# Reshaping a nanobody against a bacterial nuclease domain

The target was a bacterial protein containing a Phage-Barnase-EndoU-ColicinE5/D-RelE like nuclease 2 domain. Its binding site spread across strands, helices and loops.

Target sequence: MDIVSTISKNGISIRLTDERWKHIILMHPALENKQAQILSTVKNPEYIFKGKGEELLAVFALSKRSYIVVVYKETENDGFIITAYETTDKLWLFKKEIIWNKLS

Starting nanobody (VHH): EVQLVESGGGLVQPGGSLRLSCAASGYTDDIGQMGWYRQAPGKGREFVAAIERTGSTNYADSVKGRFTISRDNSKNTVYLQMNSLRAEDTAVYYCAASLRDSLGITYWGQGTQVTVSS

In silico complex, binder last:
Amino acid sequence: MDIVSTISKNGISIRLTDERWKHIILMHPALENKQAQILSTVKNPEYIFKGKGEELLAVFALSKRSYIVVVYKETENDGFIITAYETTDKLWLFKKEIIWNKLS
Amino acid sequence: EVQLVESGGGLVQPGGSLRLSCAASGYTDDIGQMGWYRQAPGKGREFVAAIERTGSTNYADSVKGRFTISRDNSKNTVYLQMNSLRAEDTAVYYCAASLRDSLGITYWGQGTQVTVSS
Repeated sequence: MDIVSTISKNGISIRLTDERWKHIILMHPALENKQAQILSTVKNPEYIFKGKGEELLAVFALSKRSYIVVVYKETENDGFIITAYETTDKLWLFKKEIIWNKLS
Repeated sequence: EVQLVESGGGLVQPGGSLRLSCAASGYTDDIGQMGWYRQAPGKGREFVAAIERTGSTNYADSVKGRFTISRDNSKNTVYLQMNSLRAEDTAVYYCAASLRDSLGITYWGQGTQVTVSS
């Protein structure tokens, strides 16, 4: 079982398990060659939005019209990536509550 | 909380066409991507096509140029137009829907059989 990890803005280790990675590429094949971008988006996002429940959405612009969204969860000591996707639905995405913003 | 119901499968000759439909019901507000997957006997489930709420599409290489995915957001319904069907397209076709900002939850339909046979 292979595990890679990154560090969130809260300094928490965020794991991407092999099982979660296989889920991501099955469901979102456009991300097949973007594992490094997924990890870097958690580490160096442009925005972090509040998801539903306890999820966090780390976001980075891939182009003028597309964003990578990495859905993750963290506790005080540990965290993991749930899924990731690309979206062009900026209006929906930016209606969410901002937890953190790179420019602030 | 989301139910997916596929329809439109059947038996068709090589070179023929079918159109699959998948209607989503229940809590559909957070559905982002909808798509189609297929599973042939003795094989794993493989990606066929997906469409985002905004209309952006993605296709497996094996179906590009032959299959077209489309979506009617007002009906929460996704369609797969399958043209120039081949024997290797024979499979159970599953509809899938992914939520945009939840626990990575994916909903699956029950599947509809597509058989391409002369």

The site combined nonpolar and aromatic groups (target M27, P29, Y85 and W92), hydroxyls (target T83, T87 and T88) and charges (target K52, E55, D89 and K96). All structures and outcomes here were predicted by computer, and none was measured.

Each mutant was built on, and compared with, the best design so far, called the template. Residues are numbered sequentially along each chain and belong to the nanobody unless marked as the target's.

## Y27→L + S56→T

In CDR1, Y27 hydrogen-bonded to target K52, while S56 in CDR2 only grazed target T88. Swapping them for leucine and threonine was predicted to be harmless but brought no gain, so the template stood. Neither new residue held a lasting contact, suggesting that the tyrosine's bond was dispensable.

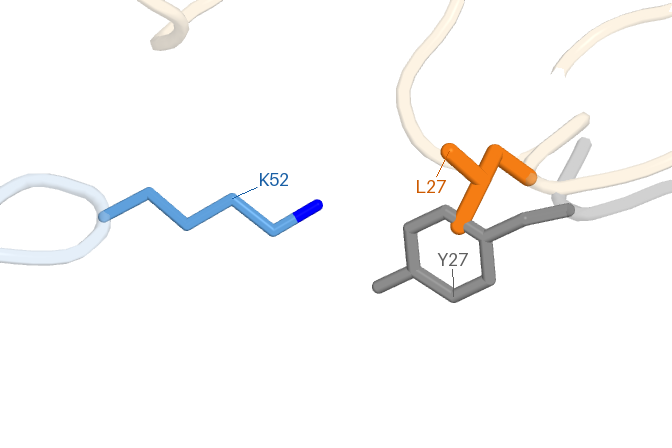
Y27→L beside target K52, with the old side chain gray, the new one orange and the target blue. These views use one predicted model apiece and draw its polar contacts as dashes; a bond that most other predictions lack is treated as absent in the text.

## L103→R

L103, in CDR3, lay against target E55 and hydrogen-bonded to it through its own backbone. The arginine mutant ranked lower and was set aside. It could not be placed reliably on the target. Although arginine can pair with glutamate, its long side chain may have been hard to accommodate here.

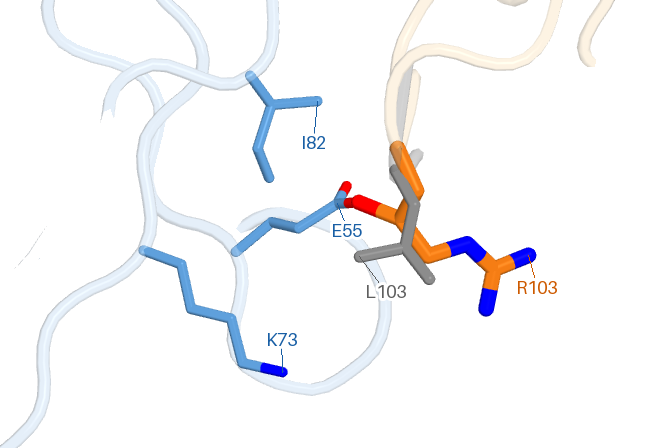
L103→R with target E55, K73 and I82.

## E52→T + L103→R

The same arginine swap, next to target E55, was combined with threonine in place of E52, a CDR2 residue that hydrogen-bonded to target T87 and T88. This mutant underperformed in silico and was dropped. No dependable complex emerged, and since arginine alone had already ranked lower, the threonine's effect remained unclear.

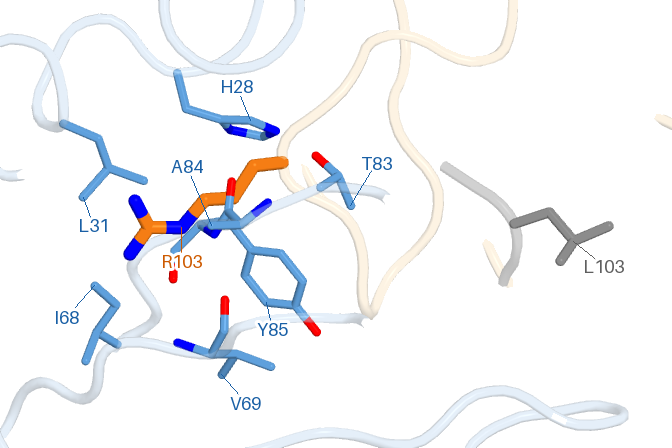
L103→R overlaid on the template's pose, near target H28, V69, T83 and Y85.

## T54→L + R100→I

T54 hydrogen-bonded to target T88 and leaned on target D89. R100 formed a salt bridge with that aspartate, rested on target W92 and bonded through its backbone to target Y85. With both made nonpolar, the mutant was predicted to bind worse, and the template was kept. Its placement was uncertain. Losing the hydroxyl at 54 or introducing a β-branched residue at 100 could each have contributed.

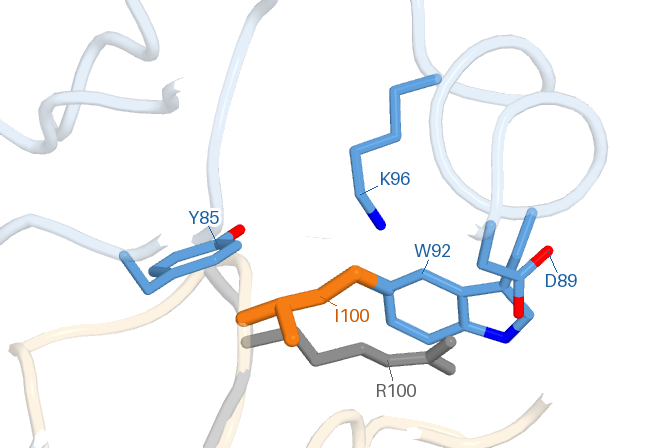
R100→I among target Y85, D89, W92 and K96.

## Y27→N + G104→A

Asparagine replaced the tyrosine bonded to target K52, and alanine replaced a CDR3 glycine that brushed target H23, I82 and T83. The pair ranked higher and became the template.

N27 had no persistent partner, and A104 only skimmed target E55, I82 and T83. Elsewhere, Q33 lost its hydrogen bond to target H28, and Y37 lost its hold on target L26. These contacts did not explain the gain.

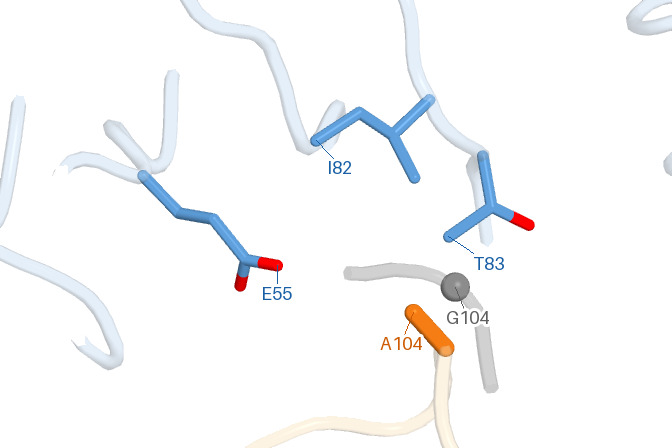
G104→A next to target E55, I82 and T83.

## L99→W + S102→G

Within CDR3, L99 had no regular contact with the target, whereas S102 sat against target K52. The mutant carrying tryptophan and glycine ranked far lower and was discarded. It yielded no trustworthy complex, so contacts offered no explanation. Adding bulk and flexibility together may have unsettled this version of the loop.

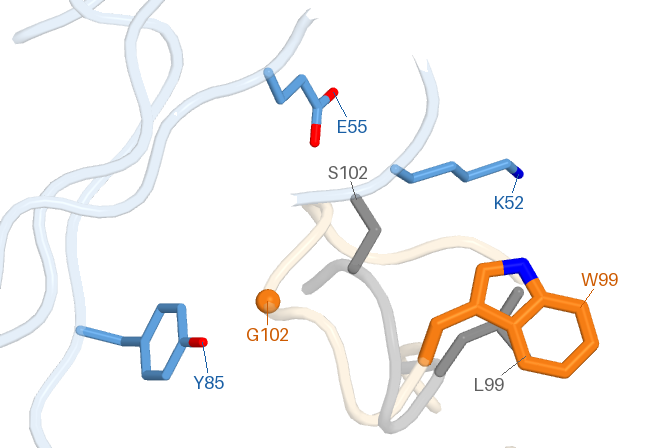
L99→W and S102→G superimposed on the template's pose, with target K52, E55 and Y85.

## L99→W + D101→L

Tryptophan again replaced the unengaged L99, this time with leucine for D101, which lightly touched target K52, W92 and K96. The combination was predicted to be very harmful and was not retained. Its position on the target was unresolved. Removing a negative charge near the target's lysines was a plausible cost, although neither swap was tested alone.

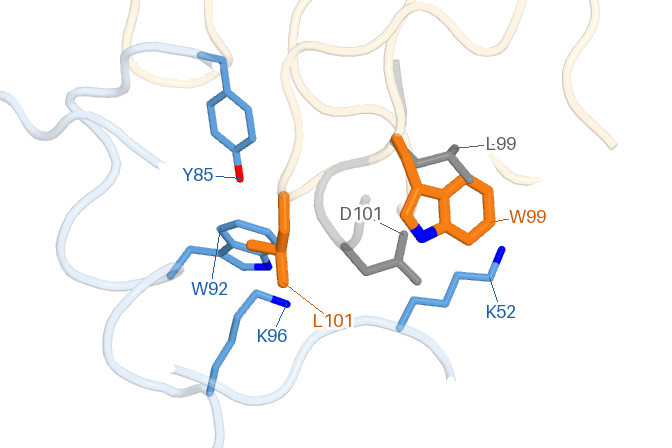
L99→W and D101→L laid over the template's pose, beside target K52, Y85, W92 and K96.

## D101→L + T106→I

Here the removal of D101 from the vicinity of target K52 and K96 accompanied a swap of T106, which grazed target M27. Predicted binding was much worse, leaving the template unchanged. No reliable pose was found. Both mutants containing D101→L had now fallen sharply, which cast suspicion on that swap without isolating it.

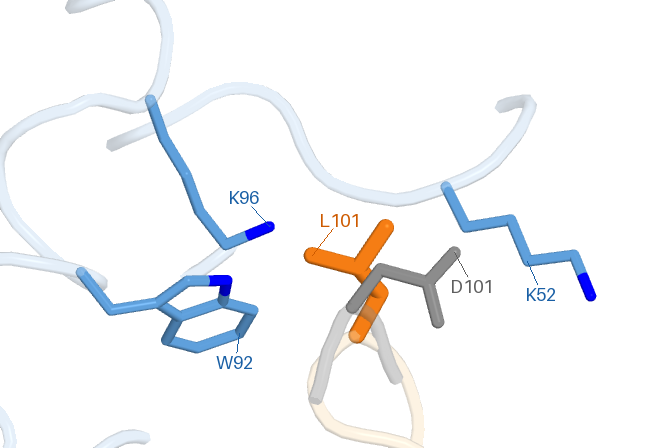
D101→L placed on the template's pose, among target K52, W92 and K96.

## E52→D + L103→F

E52 still bonded to target T87 and T88, while L103 now rested on target Y85. Shortening the first and enlarging the second produced a mutant that underperformed badly in silico and was abandoned. With its pose in doubt, the cause could only be guessed: aspartate might have fallen short of the threonines, or phenylalanine might have crowded the loop.

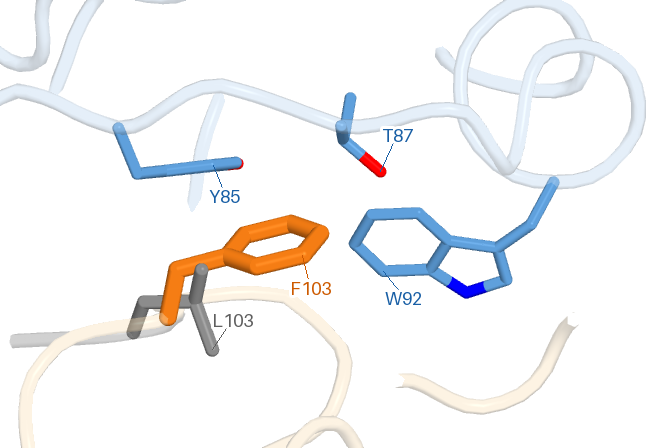
L103→F mapped onto the template's pose, with target Y85, T87 and W92.

## S98→L + L99→W

Neither S98 nor L99 engaged the target consistently. Giving both larger hydrophobic side chains was predicted to be helpful, and this mutant took over as the template.

L98 settled against target M27, and W99 made glancing contact with target K52. Leucine suits methionine's flexible, nonpolar side chain, so added burial may have contributed. Tryptophan at 99 had also appeared in much poorer mutants, a reminder that a paired result cannot judge either swap by itself.

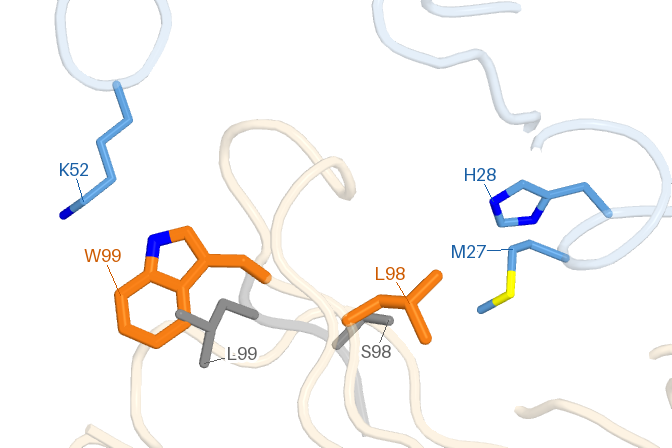
S98→L and L99→W near target M27, H28 and K52.

## S102→G + L103→G

In this template, S102 hydrogen-bonded to target E55 and L103 lay on target Y85. The mutant lacking both side chains outperformed it in silico and was carried forward.

G102 just reached target V71, T83 and Y85, G103 brushed target T83, and D101 lost a salt bridge to target K96. Such sparse contacts could not account for the improvement. Glycine takes little room and permits unusual backbone angles, so the pair perhaps let the loop turn more easily against the target's strands.

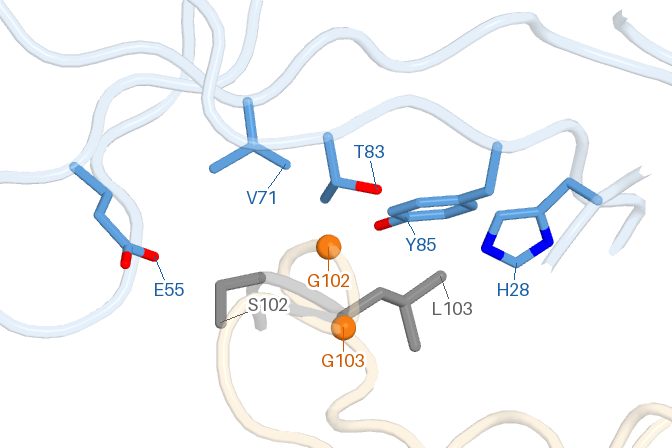
S102→G and L103→G with target H28, E55, V71, T83 and Y85.

## E52→T

E52 pressed against target T87 and hydrogen-bonded to target T87 and T88, including the latter's backbone. Threonine, now introduced alone, ranked far lower, so glutamate stayed.

T52 made no sustained contact, and nearby T54 lost its grip on target T88 and D89. A bond gained between Q33 and the backbone of target M27 did not compensate. Glutamate's reach and hydrogen-bond-accepting carboxylate probably anchored this stretch of CDR2.

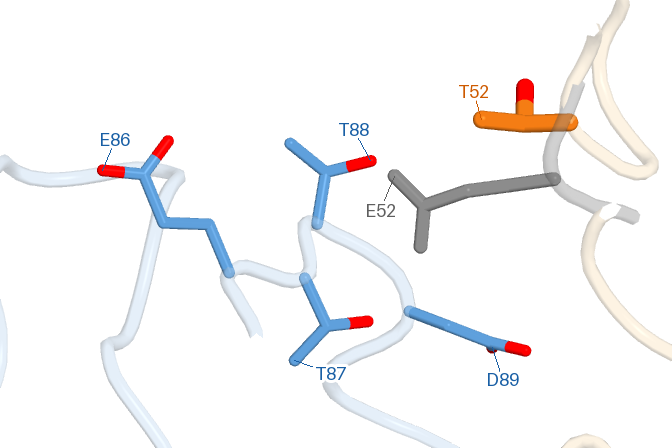
E52→T facing target E86, T87, T88 and D89.

## D30→P + G103→W

D30 had no stable partner at this stage, and G103 only skimmed target T83. With proline and tryptophan in their places, the nanobody was predicted to bind far worse, and both swaps were rejected.

P30 remained unengaged, and W103 made only slight contact with target T83 and Y85, although D101 regained its salt bridge to target K96. Tryptophan may have cost flexibility for little packing, or proline may have distorted CDR1.

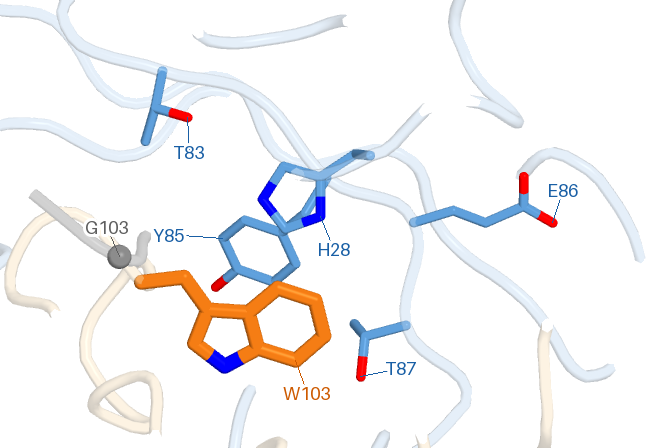
G103→W alongside target H28, T83, Y85, E86 and T87.

## R100→L + A104→G

R100 paired with target D89, leaned on target W92 and bonded through its backbone to target Y85. A104 lightly touched target E55 and I82. Leucine at 100, with glycine restored at 104, ranked higher and supplied the next template.

L100 gave up the salt bridge but kept the backbone bond and nestled against target Y85 and W92, while G104 grazed target I82 and T83. D30 gained a salt bridge to target K52, and D101 gained a backbone-to-backbone bond with that lysine and contact with target W92. Leucine plausibly suited the aromatic patch, though the glycine may also have helped.

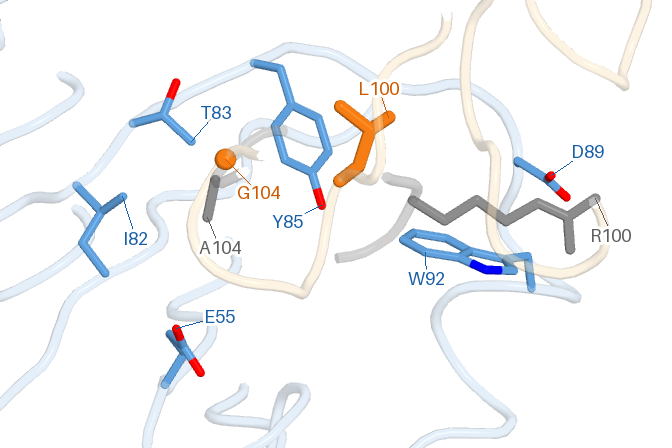
R100→L and A104→G amid target E55, I82, T83, Y85, D89 and W92.

## R53→L + L98→A

R53 made marginal contact with target D89 and W92, and L98 rested on target M27. Swapping them for leucine and alanine was predicted to be highly harmful, so the template held. The mutant could not be positioned with confidence. Losing a positive charge near the aspartate and shrinking the methionine's partner were both possible causes.

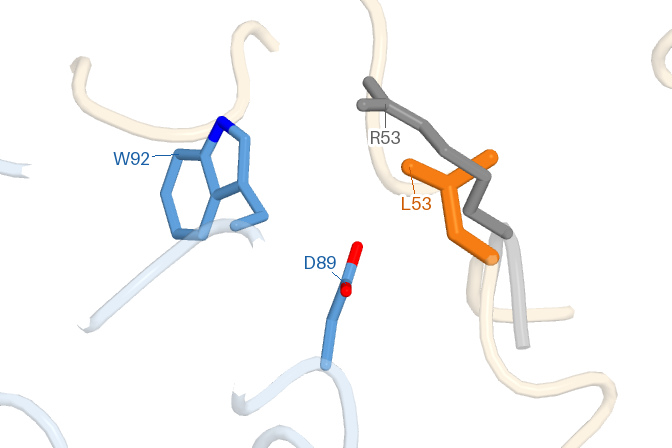
R53→L overlaid on the template's pose, beside target D89 and W92.

## D30→Y + D101→E

D30 formed a salt bridge with target K52. D101 shared a backbone bond with that lysine, lay against target K52, W92 and K96, and paired its charge with the last. The tyrosine and glutamate mutant underperformed in silico and was not adopted.

Y30 found no steady partner. E101 preserved the backbone bond and salt bridge but no longer packed against target W92 or K96. L98 shifted from target M27 to target Y85, and L100 lost its backbone bond. The longer acid may have displaced CDR3, though the lost charge at 30 could also have mattered.

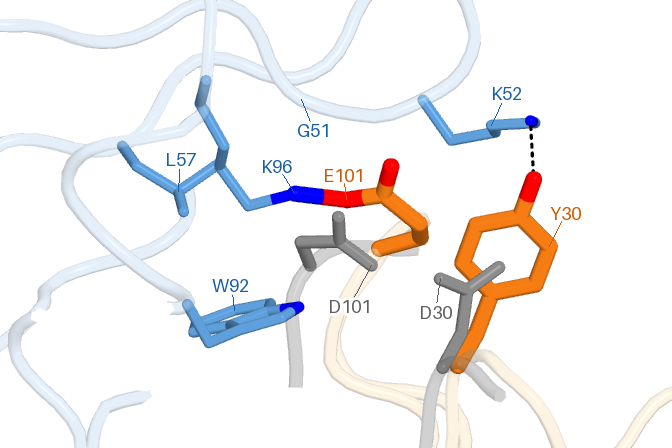
D30→Y and D101→E with target G51, K52, L57, W92 and K96.

## G104→S

G104 was only in fleeting contact with target I82 and T83. The serine mutant was predicted to bind better and became the template.

S104 hydrogen-bonded to target E55 through both side chain and backbone. W99 gained a hydrogen bond to target H28 and packing against target H28 and Y85. In exchange, D30 lost its salt bridge and L100 its contacts with target Y85. A small hydroxyl donor suits a carboxylate, and this pairing probably helped reseat the loop.

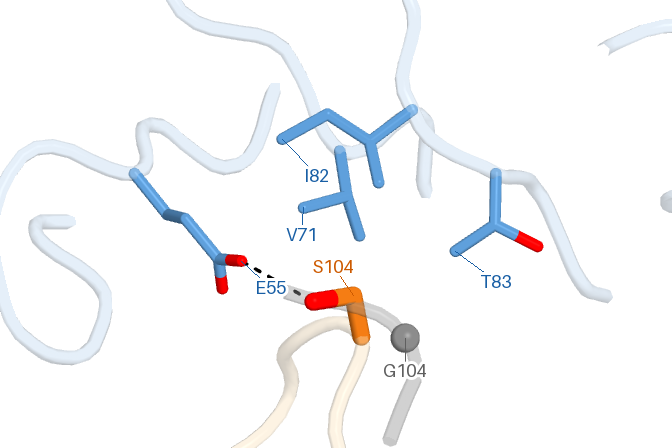
G104→S near target E55, V71, I82 and T83.

## I31→V + L98→I

I31 brushed target W92, and L98 now touched target M27 and H28 only lightly. These conservative swaps ranked lower and were not kept.

V31 lost touch with the target, while I98 lay against target M27. L100 recovered contacts with target Y85 and W92, but W99 lost those with target H28 and Y85. Branching closer to the backbone at 98 may have disturbed the adjacent tryptophan, although valine's share was unknown.

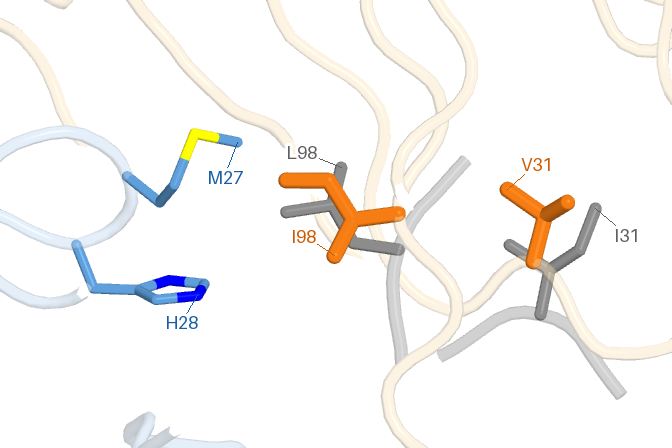
I31→V and L98→I shown with target M27 and H28.

## Y27→N + S98→L + L99→W + R100→L + S102→G + L103→G + G104→S

The best design overall was the template produced by G104→S. It carried these accumulated swaps, ranked far higher than the starting nanobody and had a confidently predicted interface.

Final sequence: EVQLVESGGGLVQPGGSLRLSCAASGNTDDIGQMGWYRQAPGKGREFVAAIERTGSTNYADSVKGRFTISRDNSKNTVYLQMNSLRAEDTAVYYCAALWLDGGSITYWGQGTQVTVSS

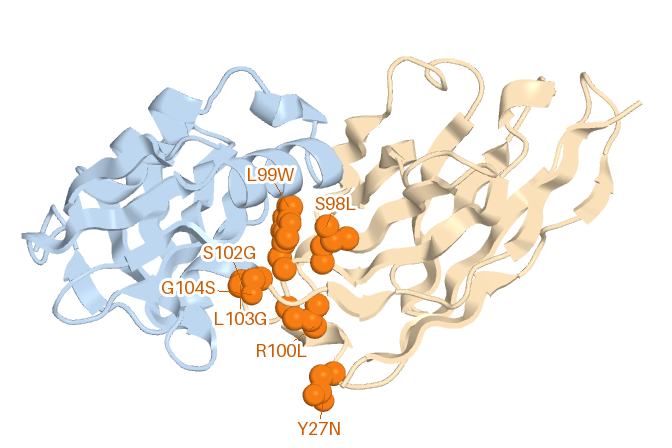
The final complex, with the target pale blue, the nanobody pale orange and the side chains that differ from the start as orange spheres.

## What the predictions favored

In CDR2, the predictions favored a polar anchor on target T87, T88 and D89. Glutamate at 52 had the clearest support, accompanied by T54 hydrogen-bonding to target T88 and R53 pairing with target D89. Framework aromatics covered a nonpolar patch, with Y37 and W108 on target M27 and F47 on target P29.

In CDR3, they favored a hydrophobic stretch followed by small residues. W99, flanked by leucines, lay against target H28, Y85, T87 and W92. Glycines occupied 102 and 103, the former bonding through its backbone to target Y85, and serine at 104 supplied a hydroxyl for target E55.

Single swaps argued against threonine at 52 and arginine at 103. Paired swaps argued more tentatively against aspartate at 52, leucine at 53 or 54, alanine or isoleucine at 98, replacing D101, and aromatic bulk at 103. Overall, the modelled interface favored a long acid at 52, a large aromatic at 99 in a suitable loop, and compact residues from 102 to 104.